# A helical minibinder against an Acinetobacter phage tail assembly protein

The target was a phage tail assembly protein from Acinetobacter, or possibly one domain of it.

Target sequence: MEPTQEQIETTQTIANPNEKVIELETPIMIGGSQVTHVTVRKPSVPALSGVSLQEIYTTQVDALVKVLPKVTSPQLPAVVIAAMDPVDLAQLGGAVVYFLMPKSQRAVMDAQLSPA

Starting binder sequence: SDEMRRAKEELKELLRQLIYHAAANRERTERRRARVAERFGGTRRGRAEIRKADAAIAFLKAFRALYKRLLERVEQ

Predicted structure:
């Protein structure tokens, strides 16, 4: 007997507050496997080494190439990041920016983005 | 609450800064792209710079659109 739709959705929707899962508009290939979802983790201080907040806020592709490999699962190679669909790259960059916000601002975002 | 209201205003200001910088960087990148295309578009290095600029422009448009939509939702 298969799990019910509610059981599947409940299991799949348990959220980790230090991670965001991004569904890609354009699936990518990593090591011969198709990847449709990328998890972005809250960056640690070492993950941000060599990257300024200004570079992140002005969203330089070079800055994203430095940060995203350190905070994504599966790990995204730099060559893949440079060739990604711009919409997907924007969503990944947005997840990084989200985690760099103060907790109170993240809470406002979470409340505004919840389904009604 | 006053804490939530203050955080909401601070978030709106951050979003406005992100939107502004994405637009400013896009315009700067477009001007640089135009110069490279005019002066170096027939060279391999010039074409590589154009491709890099086009990727950056597309990303900045998508990024700005993302935060503009978010700001609109927060202002509601």
């Amino acid at each position: 007997m298969e799990p019910t739709q509610e059981q599947i959705e409940t299991t799949q929707t348990i959220a980790n507050p230090n991670e965001k899962v991004i569904e890609l508009e354009t699936p990518i290939m990593i090591g011969g496997s198709q990847v449709t979802h990328v998890t972005v983790r809250k960056p640690s201080v070492p993950a941000l080494s060599g990257v300024s907040l200004q570079e992140i806020y002005t969203t330089q592709v070079d800055a994203l190439v430095k940060v995203l490999p350190k905070v994504t699962s599966p790990q995204l190679p730099a060559v893949v990041i440079a060739a990604m669909d711009p919409v997907d790259l924007a969503q990944l960059g947005g997840a990084v920016v989200y985690f760099l916000m103060p907790k109170s601002q993240r809470a406002v975002m979470d409340a505004q983005l919840s389904p009604a | 609450s006053d804490e939530m209201r203050r955080a909401k205003e601070e978030l709106k200001e951050l979003l406005r800064q992100l939107i502004y910088h994405a637009a400013a960087n896009r315009e700067r990148t477009e001007r640089r792209r135009a110069r490279v295309a005019e002066r170096f578009g027939g060279t391999r290095r010039g074409r590589a710079e154009i491709r890099k600029a086009d990727a950056a422009i597309a990303f900045l448009k998508a990024f700005r659109a993302l935060y503009k939509r978010l700001l609109e939702r927060v202002e509601q």

All structures and outcomes described here are predictions from computation, and none has been checked by experiment.

## The second helix and the target's P86 to G94 stretch

The first candidate changed L to S at position 66, and was expected to be a weaker binder than the starting design, which served as the template (the best design so far). L66, in the binder's second helix, had only grazed the target's A90 and G94, and serine kept no consistent contact. Even a marginal leucine may shield a nonpolar surface from water, and serine is also less inclined to form a helix.

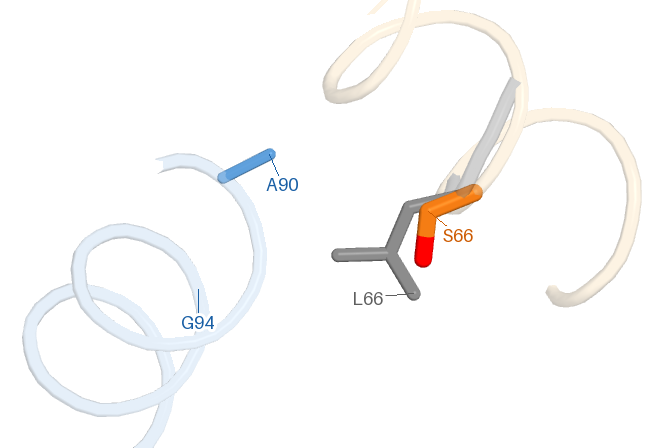
L to S at binder position 66 beside the target's A90 and G94, with the old side chain gray, the new one orange and target residues blue. The close-ups each come from a single predicted structure, whose polar contacts are dashed; some don't hold up in repeat predictions, and the text doesn't count them.

Changing A to N at position 58 was predicted to be harmless, though it brought no gain. Asparagine rested against the target's P86 as alanine had, so this second-helix site apparently had room for a modest polar group. The template was kept.

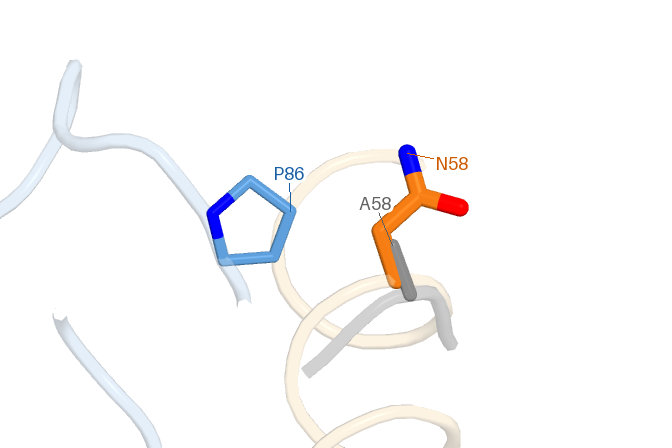
A to N at binder position 58, with the target's P86.

With A to F at position 58, the candidate was expected to be a much weaker binder. The complex could no longer be modelled reliably, leaving no new contacts to compare with alanine's contact to the target's P86. Since asparagine had fitted, the likely limit was size: a rigid aromatic ring may have kept the helix from settling onto the target.

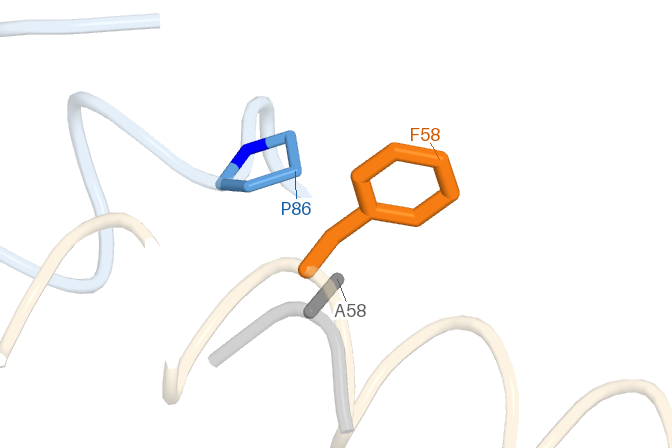
A to F at binder position 58, shown with P86 of the target.

Substituting F to N at position 63 was predicted to be very harmful. The phenylalanine, also in the second helix, had lain against the target's T59 and A90. Asparagine still touched T59 and formed a hydrogen bond with it, and the binder's L66 gained a contact with the target's Q91, but the contact from position 63 to A90 disappeared. A hydrogen bond was probably poor compensation for a large nonpolar ring spanning the target's loop and helix.

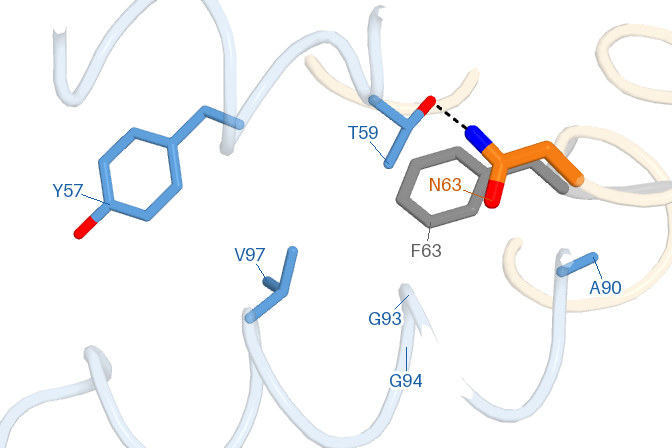
F to N at binder position 63, among the target's Y57, T59, A90, G93, G94 and V97.

## Polar contacts around the target's Q105 and D62

An E to D substitution at position 10 left predicted binding essentially unchanged. In the binder's first helix, E10 had just brushed the target's Q105, and the shorter aspartate sat more firmly against it with the same charge. The closer contact brought no evident benefit, and the substitution was not adopted.

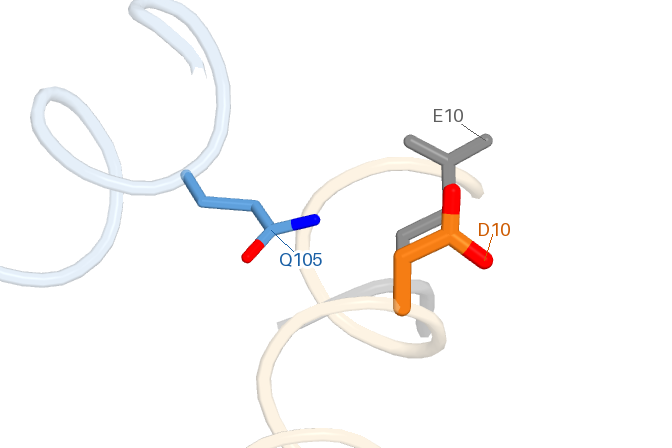
E to D at binder position 10, next to the target's Q105.

Exchanging K to R at position 52 was likewise predicted to be harmless. The lysine, in the second helix, had formed a salt bridge with the target's D62, whereas arginine kept the positive charge but found no stable partner on the target. The bridge thus seemed dispensable, as ion pairs exposed to water often are. The template retained lysine.

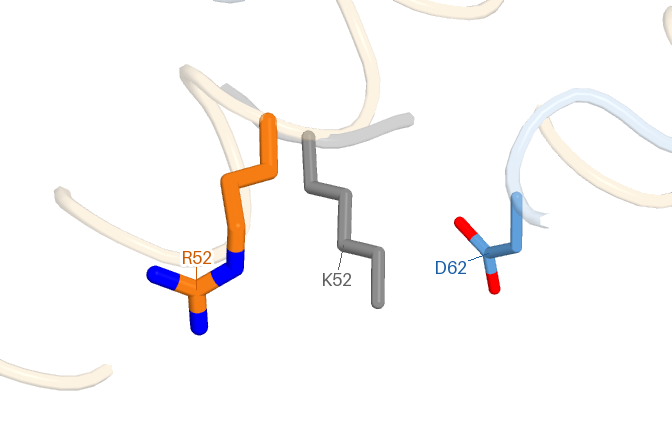
K to R at binder position 52, with the target's D62.

The candidate with E to L at position 10 was expected to bind about as well as the template, and did not replace it. Leucine, like aspartate, turned a glancing contact with the target's Q105 into a fuller one. That acidic and nonpolar side chains fared alike suggested that this position contributed little to recognition.

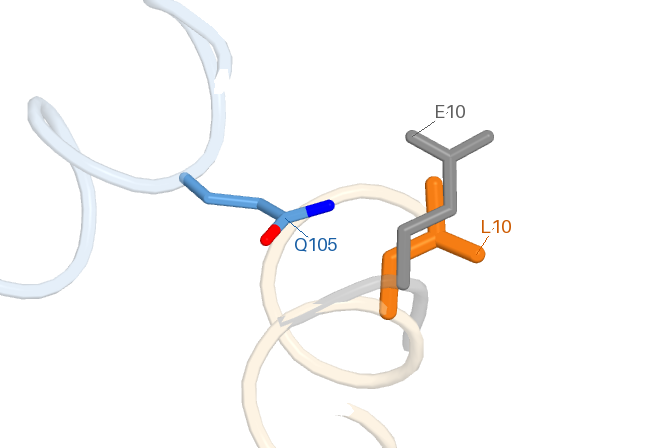
E to L at binder position 10, beside Q105 of the target.

## The binder's C-terminal end and the target's Q112 and L113

For V to E at position 74, the prediction was a much weaker binder. Both side chains leaned on the target's Q112, and the binder's E10 even gained a contact with the target's Q105, so the contacts did not explain the loss. Possibly the carboxylate was costly to shield from water here, or sat poorly near the helix's C-terminus, where the helix dipole disfavors negative charge.

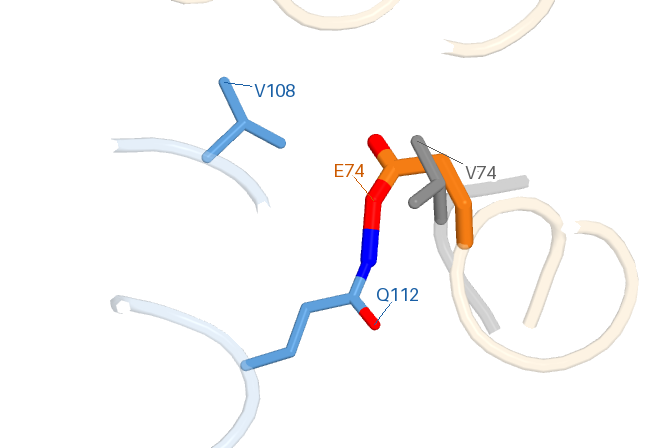
V to E at binder position 74, near the target's V108 and Q112.

Next door, R to P at position 73 was predicted to be severely harmful. Arginine had donated a hydrogen bond to the backbone of the target's Q112 and lain along L113, while proline kept only a faint touch on Q112. Proline also lacks the amide hydrogen that a helix needs, so it may have distorted the end of the second helix as well as removing those interactions.

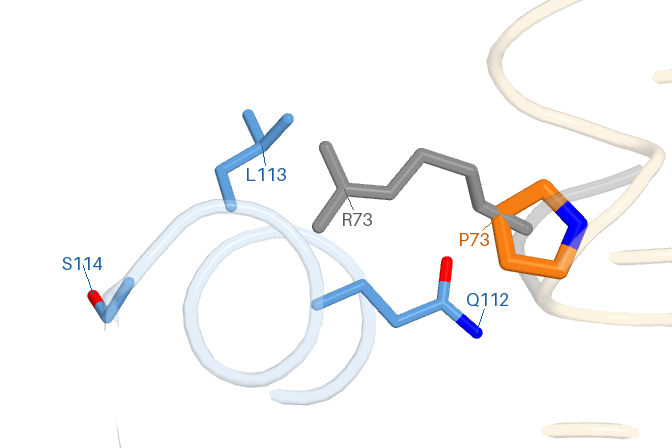
R to P at binder position 73, with the target's Q112, L113 and S114.

## The first helix and its surroundings

One candidate combined L to F at position 18 with K to N at position 52, and was expected to be a weaker binder. In the first helix, phenylalanine preserved leucine's contact with the target's Y57 and also reached V97. In the second, asparagine gave up the salt bridge to the target's D62. Losing that bridge had seemed harmless with arginine, which cast some suspicion on the bulkier F18. Asparagine also removed a positive charge, however, so neither substitution could be singled out.

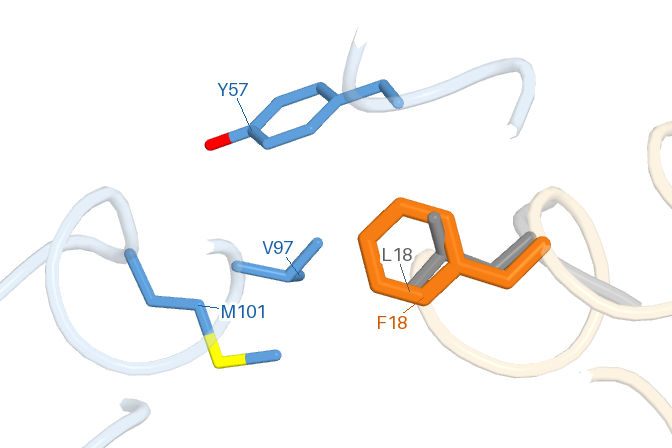
L to F at binder position 18, with the target's Y57, V97 and M101.

Together, I to T at position 19 and R to E at position 28 were predicted to be helpful, and this candidate became the template. Neither first-helix position made a lasting contact with the target before or after, so direct contacts offered no explanation. The pair made the binder less hydrophobic and more negative, which might have affected its fold or its placement, but the individual contributions were unknown.

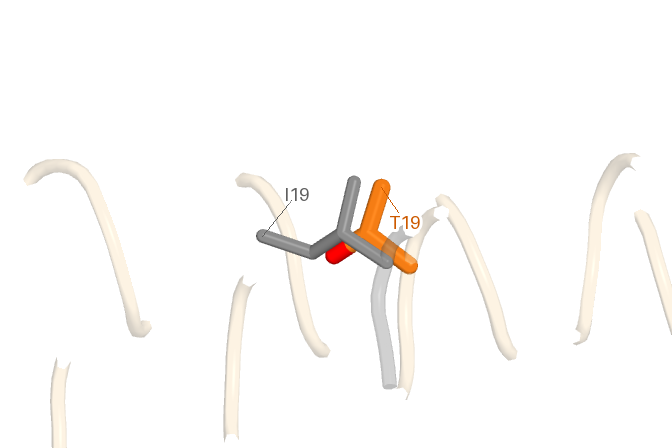
I to T at binder position 19, with no target residue near enough to be drawn.

On the new template, L to W at position 11 gave a candidate expected to be a far weaker binder. Leucine had nestled among the target's M101, Q105, V108 and M109, and with tryptophan no dependable binding arrangement emerged. This largely nonpolar site was probably already well filled, leaving too little room for an indole ring.

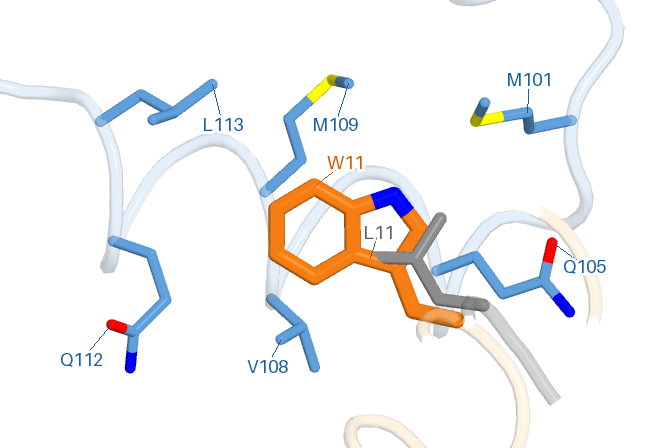
L to W at binder position 11, among the target's M101, Q105, V108, M109, Q112 and L113.

## The central interface and the target's loop at T59

The substitution Y to W at position 67 was predicted to be helpful and was carried into the template. Tyrosine, in the second helix, had been resting on the target's V97, and tryptophan extended this to G94 and M101. Because glycine has no side chain, it can leave space on a helix surface for a broad, flat ring, which may explain the fit.

Other contacts shifted too. The binder's H21 and A22 gained backbone hydrogen bonds with the target's T59, and the binder's N25 also bonded to that residue. Meanwhile, the binder's A56 and A62 lost their contacts with the target's V61 and P86, respectively. Some of the benefit may therefore have come from a reseating of the binder.

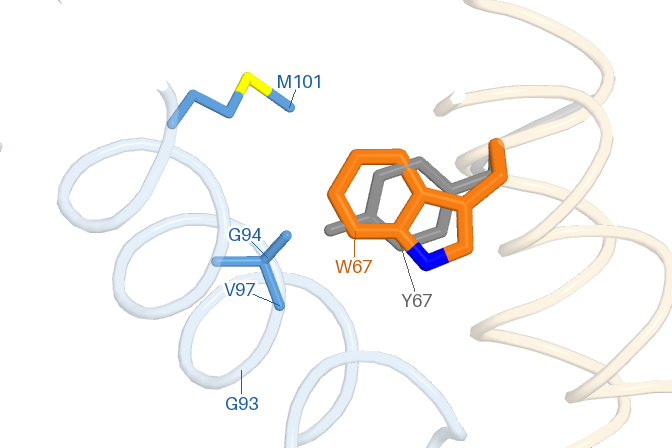
Y to W at binder position 67, with the target's G93, G94, V97 and M101.

Changing F to D at position 59 produced a candidate expected to be a stronger binder, and it became the template in turn. This second-helix phenylalanine had covered the target's V61, L64, L89 and A90, of which aspartate retained only V61 and L89. Elsewhere, the binder's M4 met the target's V108, and the binder's L18 lost its contact with the target's V97. The backbone hydrogen bonding to the target's T59 moved from the binder's H21 and A22 to L18, with A22 now simply resting against T59.

The local contacts did not explain the gain, since a charge is usually a poor match for nonpolar neighbors. Removing a bulky ring may have let the rest of the interface settle more comfortably.

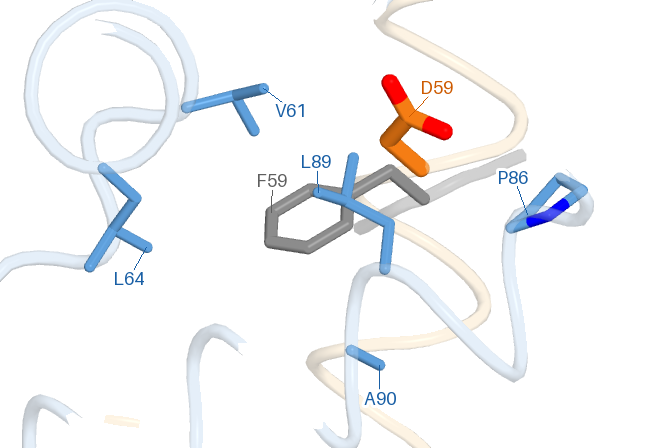
F to D at binder position 59, with the target's V61, L64, P86, L89 and A90.

At the adjacent site, L to F at position 60 was predicted to be harmful. Leucine had sat against the target's V61, whereas phenylalanine only skimmed T58, T59 and Q60. The binder's W67 gained a contact with the target's T59, but the binder's L18, A22 and N25 each lost an interaction with that residue. The larger ring plausibly disturbed the fit between the loop and the first helix.

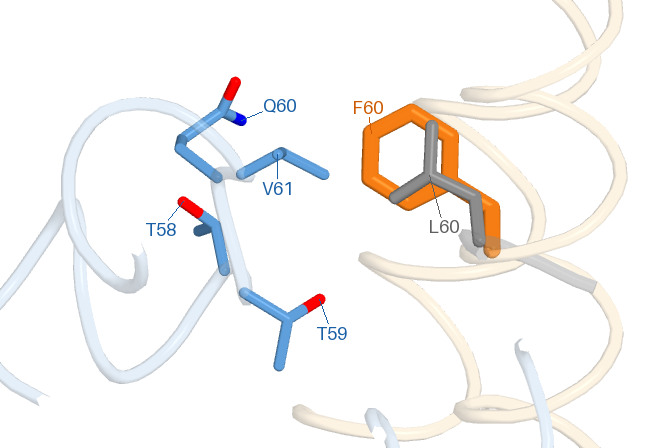
L to F at binder position 60, beside the target's T58, T59, Q60 and V61.

A candidate pairing A to G at position 62 with F to M at position 63 was expected to be a much weaker binder. In the template, A62 touched the target's P86, and F63 by then reached T59, V61, L64, L89, A90 and G93, including the surface that the binder's F59 had once covered. The candidate yielded no trustworthy model of the complex. Glycine could have loosened the helix, and flexible methionine could have filled the ring's space poorly. The latter would agree with the asparagine result at position 63, but the two effects were not separated.

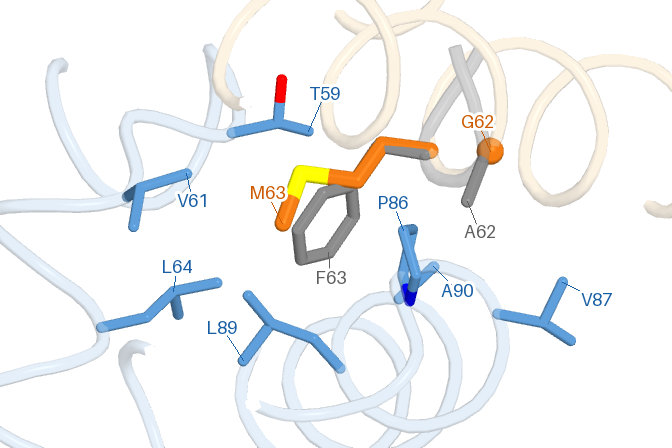
A to G at binder position 62 and F to M at position 63, with the target's T59, V61, L64, P86, V87, L89 and A90.

## The assembled interface

The best design overall was the template carrying I to T at position 19, R to E at position 28, F to D at position 59 and Y to W at position 67. It was expected to be a much stronger binder than the starting design, and its interface was modelled with confidence.

Final binder sequence: SDEMRRAKEELKELLRQLTYHAAANREETERRRARVAERFGGTRRGRAEIRKADAAIADLKAFRALWKRLLERVEQ

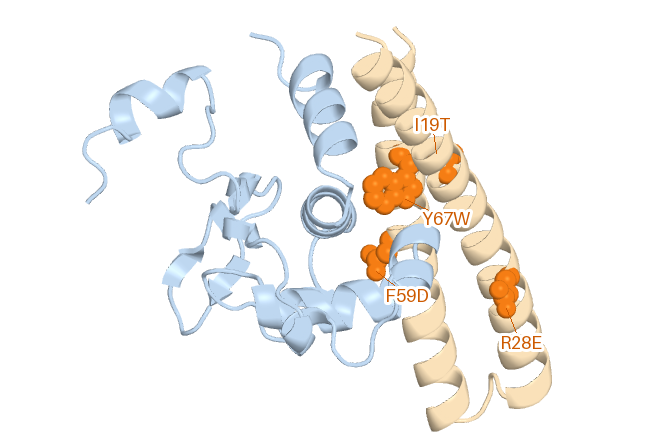
The whole final complex, with the target pale blue, the binder pale orange and the side chains that differ from the start as orange spheres.

The predictions favored an aromatic center on the binder's second helix: F63 between the target's T59 loop and the helix bearing A90, and W67 over the target's G94 and V97. Around it they favored leucines, with L11 among the target's M101, V108 and M109, L60 against V61 and L66 against A90. On the first helix, the binder's L18, H21, A22 and N25 held the target's Y57 to T59 stretch through close contact and hydrogen bonds. Aspartate was preferred to phenylalanine at binder position 59, and the combination of T19 and E28 was favored for reasons that remained unclear.

Binder position 10 accepted acidic or nonpolar residues, position 52 did not appear to need its salt bridge, and position 58 took alanine or asparagine. The predictions argued against large rings at binder positions 11, 58 and 60, small polar residues at 63 and 66, proline at 73 and glutamate at 74. Added bulk paid off at position 67, where the target seemed to have room for it, so the preference overall was for side chains matched to the available space on intact helices.